# Shaping a minibinder for a bacterial bis(5'-nucleosyl)-tetraphosphatase

This site on bacterial bis(5'-nucleosyl)-tetraphosphatase (asymmetrical) mixes hydrophobic side chains with histidines, charges and exposed backbone. A binder must cover the nonpolar surface while compensating the polar groups for the water it displaces.

Target sequence: MVAGGATSEDCVFCRIVRGEFETAFVAESDLAVAFRDLHPQAPTHVLVVPRVHVVALRDLDDDALAAGLLRLATEVARCEGLTEGGGFRVLTNDGPDAGQTVDHLHLHVLGGRPLPAPLA

Starting design, a helical minibinder of 74 residues: SNAEMARKVQRRFLRAVDAVRKDLKAKELLEDFIEMMEEYLEKHGDEKTEMVSFFFLLKYMAKKLLAKVEKALQ

Every structure and binding outcome here is computed rather than measured. Each mutant is made from and compared with the working design, the best so far, and its replacements carry forward only if it is favored. Replacements always refer to the binder.

## V9A

Binder V9, in helix 1, has no lasting contact with the target. Shortening it to alanine is expected to hurt. Alanine makes no steady contact either, so the interface does not explain the result.

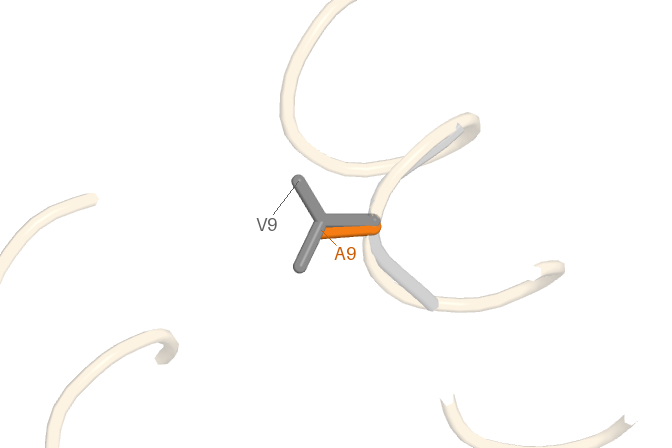
V9A is shown with the old side chain gray and the new one orange; target residues, blue in other close-ups, are too distant to appear. Dashes in these pictures mark polar contacts in a single prediction; the description keeps to bonds found in a majority of the models.

## Q10R

In helix 1, Q10 hydrogen-bonds to the backbone of target D10 and V12 and rests against V12. With arginine, predicted binding is much weaker. Of these contacts, only the bond to D10 survives, and binder R7 loses its salt bridge to target D103. Glutamine's amide both donates and accepts hydrogen bonds, which probably suits this backbone better than a longer side chain that only donates.

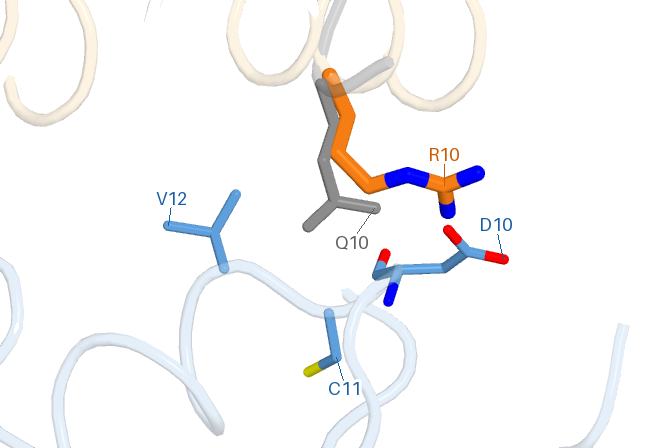
Q10R is shown beside target D10, C11 and V12.

## M51L

M51, in helix 3, lies against target T101 and bonds to it through the binder backbone. The calculation favors leucine, and M51L enters the working design. The packing remains, although the hydrogen bond drops out. Leucine, being less flexible, may cover the threonine at a smaller entropic cost.

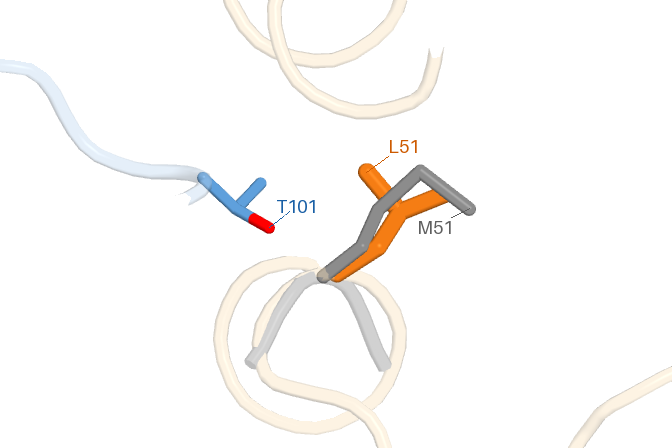
M51L is shown with target T101.

## S53G

S53, in helix 3, only grazes target D37 and H39. With glycine, the modelled interaction gets much weaker. The position now brushes target V12 and F21, suggesting that the binder has shifted. Glycine's flexibility may loosen the helix.

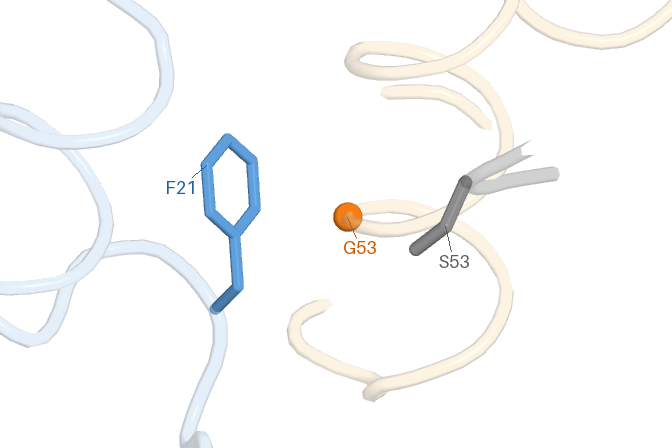
S53G appears near target F21, with the old binder laid onto the new pose.

## F54L/F56M/K64R

Along helix 3, F54 nestles among target V12, F13 and V102, F56 meets target H39, and K64 just reaches target E22. This mutant is disfavored by the calculation.

L54 retains only V102, and binder Q10 loses its bond to target D10. There are gains too: M56 touches target L38 and H39, while R64 bonds to the target F21 backbone and pairs with E22. Lost aromatic packing at position 54 may outweigh these, though no replacement is tested separately.

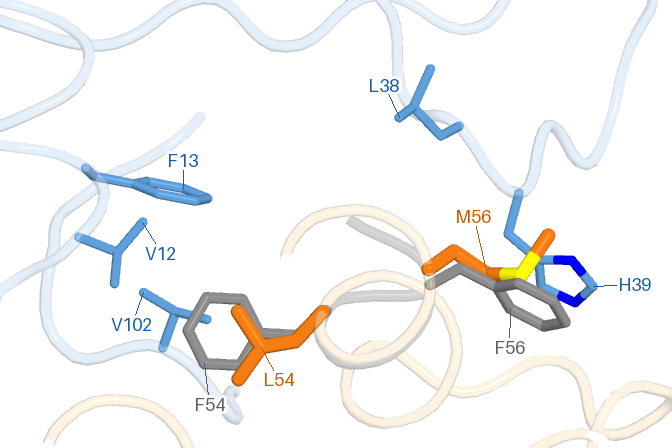
F54L and F56M are shown among target V12, F13, L38, H39 and V102.

## S53G/M61L

Binder S53 lightly touches target D37 and H39, while M61 covers target I16 and F21. Predicted binding is weaker for the pair. Both positions keep these neighbors, and binder L57 moves from target L38 to I16. The penalty is smaller than for S53G alone, so leucine may partly offset the glycine.

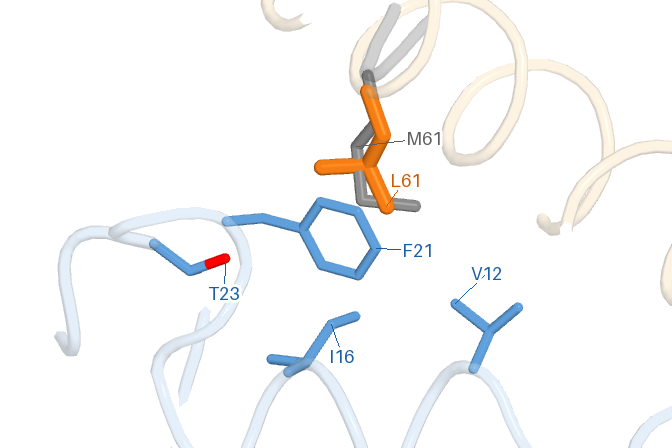
M61L is shown with target V12, I16, F21 and T23.

## E50T/K68V

E50, in helix 3, hydrogen-bonds to target N93, H106, H108 and the T101 backbone. Farther along, K68 forms a salt bridge with target E22. Replacing both is expected to hurt greatly.

T50 bonds to target T101 and the G99 backbone but no longer to the asparagine or histidines, and V68 has no steady partner. Threonine seems too short for glutamate's network, although the missing salt bridge may also matter.

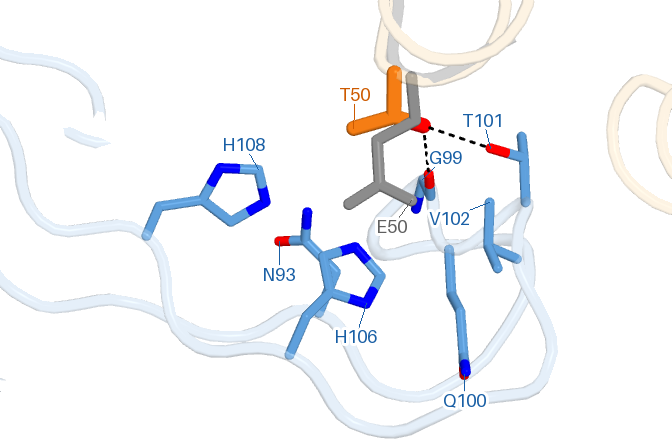
E50T is shown with target residues including N93, G99, T101, H106 and H108.

## F13L/E50Q/K68L

Binder F13, in helix 1, presses against target V12 and F21. It changes here along with E50, which bonds around the target histidines, and K68, the partner of target E22. The calculation strongly disfavors this mutant and cannot place it reliably on the target. Losing an aromatic ring and both charges could be responsible, but there are no trustworthy contacts to inspect.

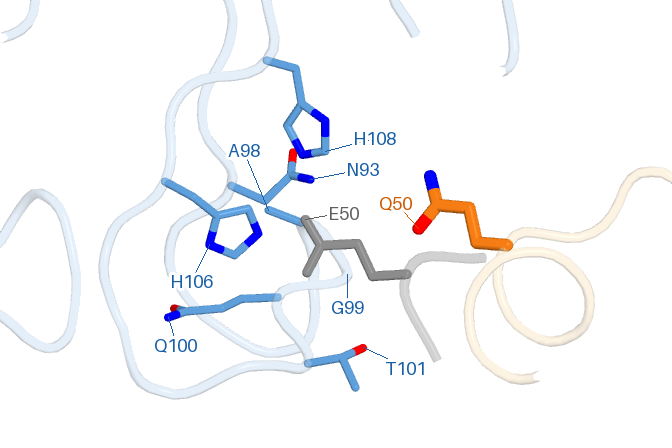
E50Q is laid onto the earlier design's pose, near target N93, T101, H106 and H108.

## F13I/E50K

Isoleucine replaces the binder ring that meets target V12 and F21, and lysine replaces the glutamate facing target N93, H106 and H108. Predicted binding is far weaker, and no dependable arrangement emerges. Lysine's ammonium group cannot accept hydrogen bonds as a carboxylate does, a plausible cause that cannot be separated from the loss of the ring.

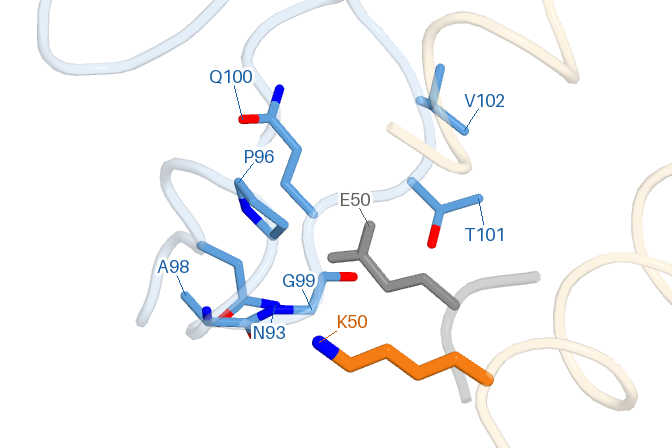
E50K is laid onto the earlier design's pose, near target N93, G99, Q100 and T101.

## A3D/L58D

A3, in helix 1, skims target Q100 and T101, and L58, in helix 3, leans on target V12. With aspartate at both positions, the modelled interaction gets far weaker. The binder's placement becomes uncertain. Burying a charge against valine would probably be costly, though A3D may contribute.

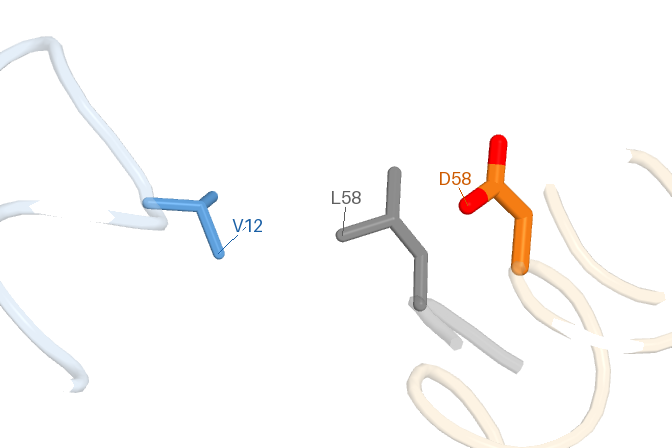
L58D is laid onto the earlier design's pose beside target V12.

## L14S

From helix 1, L14 lies across target D10, V12 and R15. Serine is strongly disfavored by the calculation. It forms hydrogen bonds to R15 and the D10 backbone, while binder Q10 loses its own bond to D10. Bonds that water could equally supply are probably poor compensation for leucine's packing.

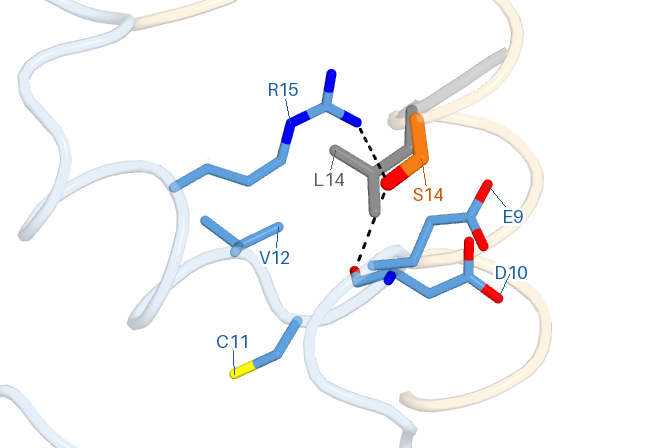
L14S is shown with target E9, D10, C11, V12 and R15.

## D18W/E47T/Y60L

D18 in helix 1 forms a salt bridge with target R15, loop residue E47 grazes target H39, and Y60 in helix 3 rests on target L38. Predicted binding is stronger, and all three replacements join the working design.

W18 has no steady target contact, T47 and L60 keep their predecessors' neighbors, and binder V52 now meets H39. These modest changes neither explain the gain clearly nor show which replacement provides it.

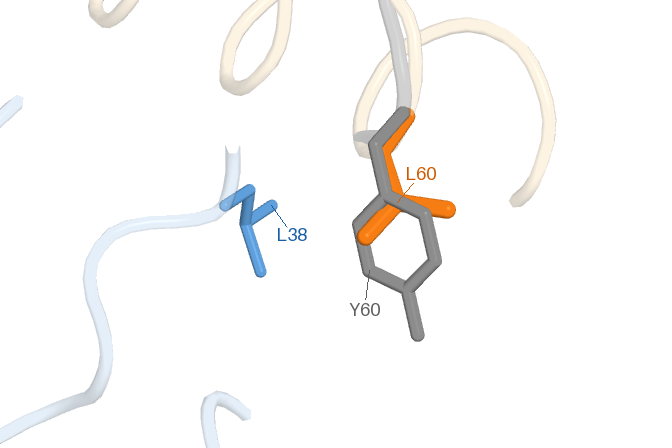
Y60L is shown beside target L38.

## E50K/L51E/F54Y

In helix 3, E50 bonds to target N93, H106 and H108, L51 covers target T101, and F54 contacts target V12, F13 and V102. Changing them together is expected to hurt severely. No reliable complex is predicted. A reversed charge and added polarity at two packing positions could each be damaging.

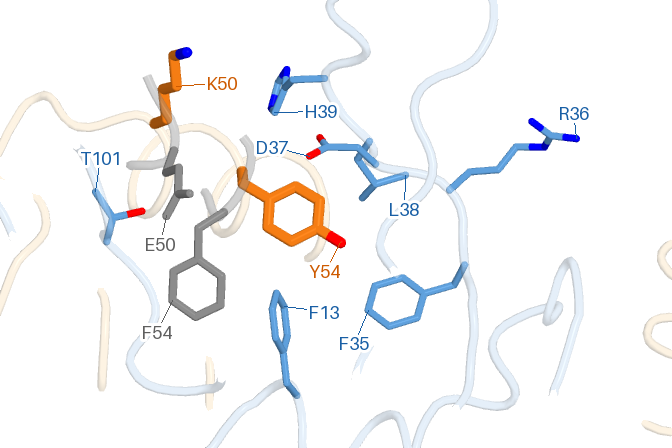
E50K and F54Y are shown with target residues including F13, D37, L38, H39 and T101.

## N2L/K68L

N2, at the start of helix 1, makes glancing contact with target T101, while K68 pairs with target E22. The modelled interaction gets much weaker with leucine at both. L2 remains peripheral and L68 finds no steady partner, although binder L51 gains a backbone bond to T101. The lost salt bridge is a likely cause, but K68 has not been replaced alone.

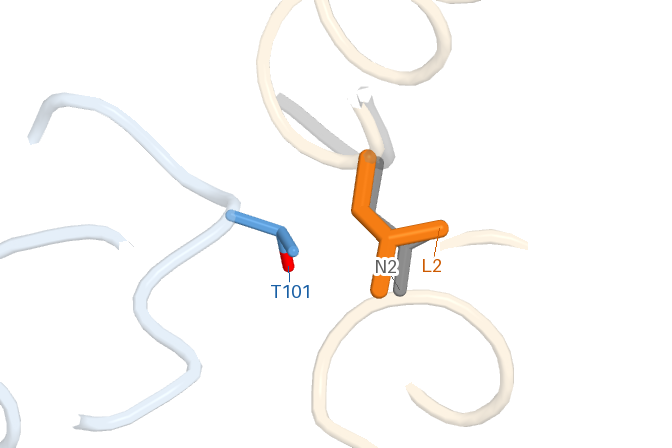
N2L is shown near target T101.

## L60M

Binder L60 sits against target L38. Methionine leaves predicted binding essentially unchanged, so the working design keeps leucine. M60 makes the same contact, suggesting that this position tolerates different shapes.

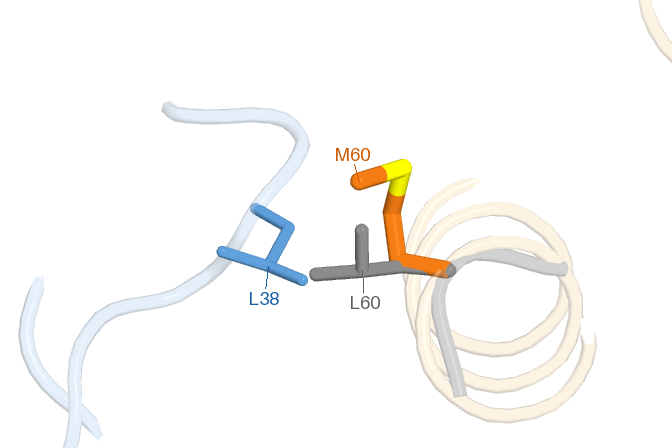
L60M is shown beside target L38.

## L60H/M61L

Binder L60 touches target L38, and M61 at this stage spans target V12, I16 and F21. The pair is expected to help, and both replacements are kept.

H60 stays on L38, and L61 covers I16 and F21. Binder L57 trades target L38 for F13, K64 bonds to the target F21 backbone, and S53 loses a bond to target D37. Helix 3 may settle better against the hydrophobic surface. M61L also softened the S53G penalty, but its share of this gain is unknown.

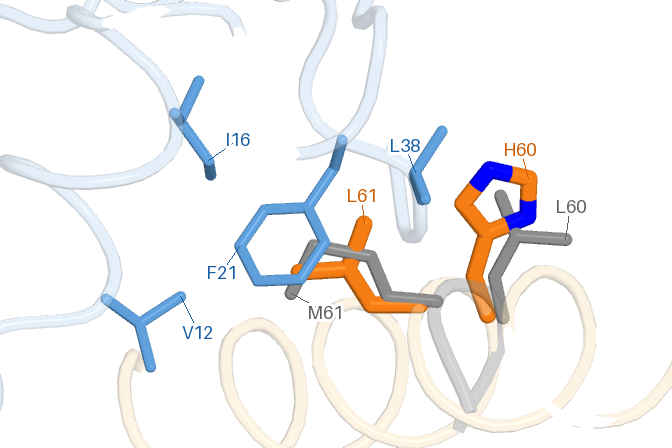
M61L and L60H are shown with target V12, I16, F21 and L38.

## W18D

Binder W18 has no persistent target contact, and this mutant restores the original aspartate. Predicted binding is far weaker, so tryptophan stays. The salt bridge to target R15 does return, leaving the outcome unexplained by contacts. Tryptophan may act indirectly, perhaps by stabilizing a helix that aspartate supports poorly.

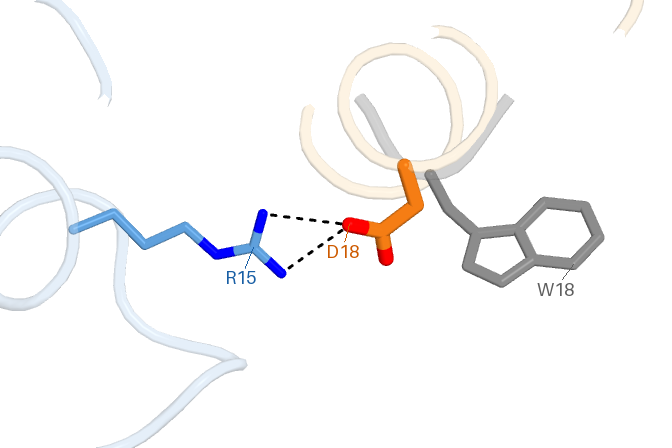
W18D is shown with target R15.

## A3S/F13W

In helix 1, A3 brushes target Q100 and T101, and F13 fits against target V12 and F21. The calculation disfavors this mutant by a wide margin. S3 grazes target P96, W13 retains only F21, and binder R7 and Q10 lose their salt bridge and backbone bonds, respectively. The larger ring may push helix 1 out of position, though A3S could share the blame.

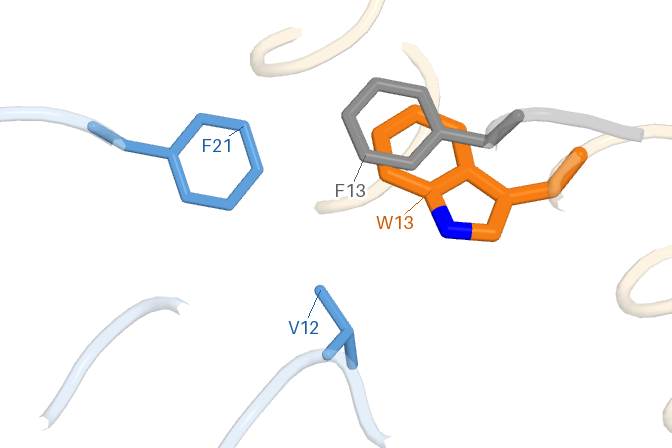
F13W is shown beside target V12 and F21.

## D18W/E47T/M51L/Y60H/M61L

The best design overall carries these five replacements. Its predicted binding is much stronger than that of the starting design, and its interface is modelled with confidence.

Final sequence: SNAEMARKVQRRFLRAVWAVRKDLKAKELLEDFIEMMEEYLEKHGDTKTELVSFFFLLKHLAKKLLAKVEKALQ

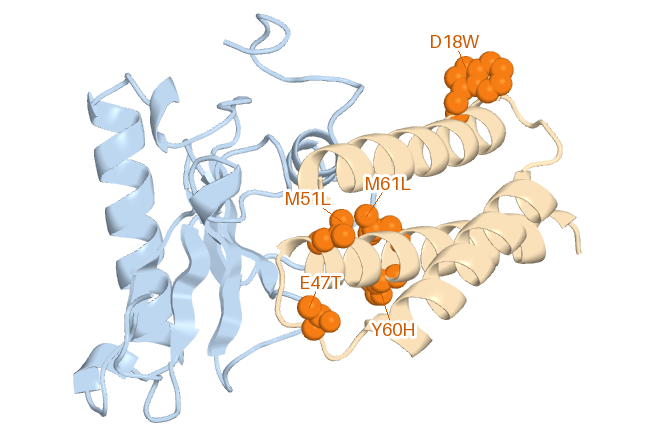
The final complex shows the target in pale blue and the binder in pale orange, with side chains that differ from the start as orange spheres.

The predictions favor hydrophobic coverage of target V12, F13, I16 and F21. The binder supplies it through phenylalanines at 13 and 54, valine at 17, and leucines at 14, 57, 58, 61 and 65, while L51 covers target T101. Favored designs also retain well-placed polar groups: Q10 against the target backbone, E50 among target N93, H106 and H108, and R7 and K68 opposite target D103 and E22. Binder position 60 accepts several side chains against target L38, and position 18 prefers tryptophan to aspartate without a direct contact.

The calculations argue against glycine at binder position 53, alanine at 9, arginine at 10 and serine at 14. Combined replacements further suggest preserving E50 and K68, keeping the rings at 13 and 54 unchanged, and avoiding charge at 51 and 58. An added hydrogen bond or salt bridge does not by itself make predicted binding stronger.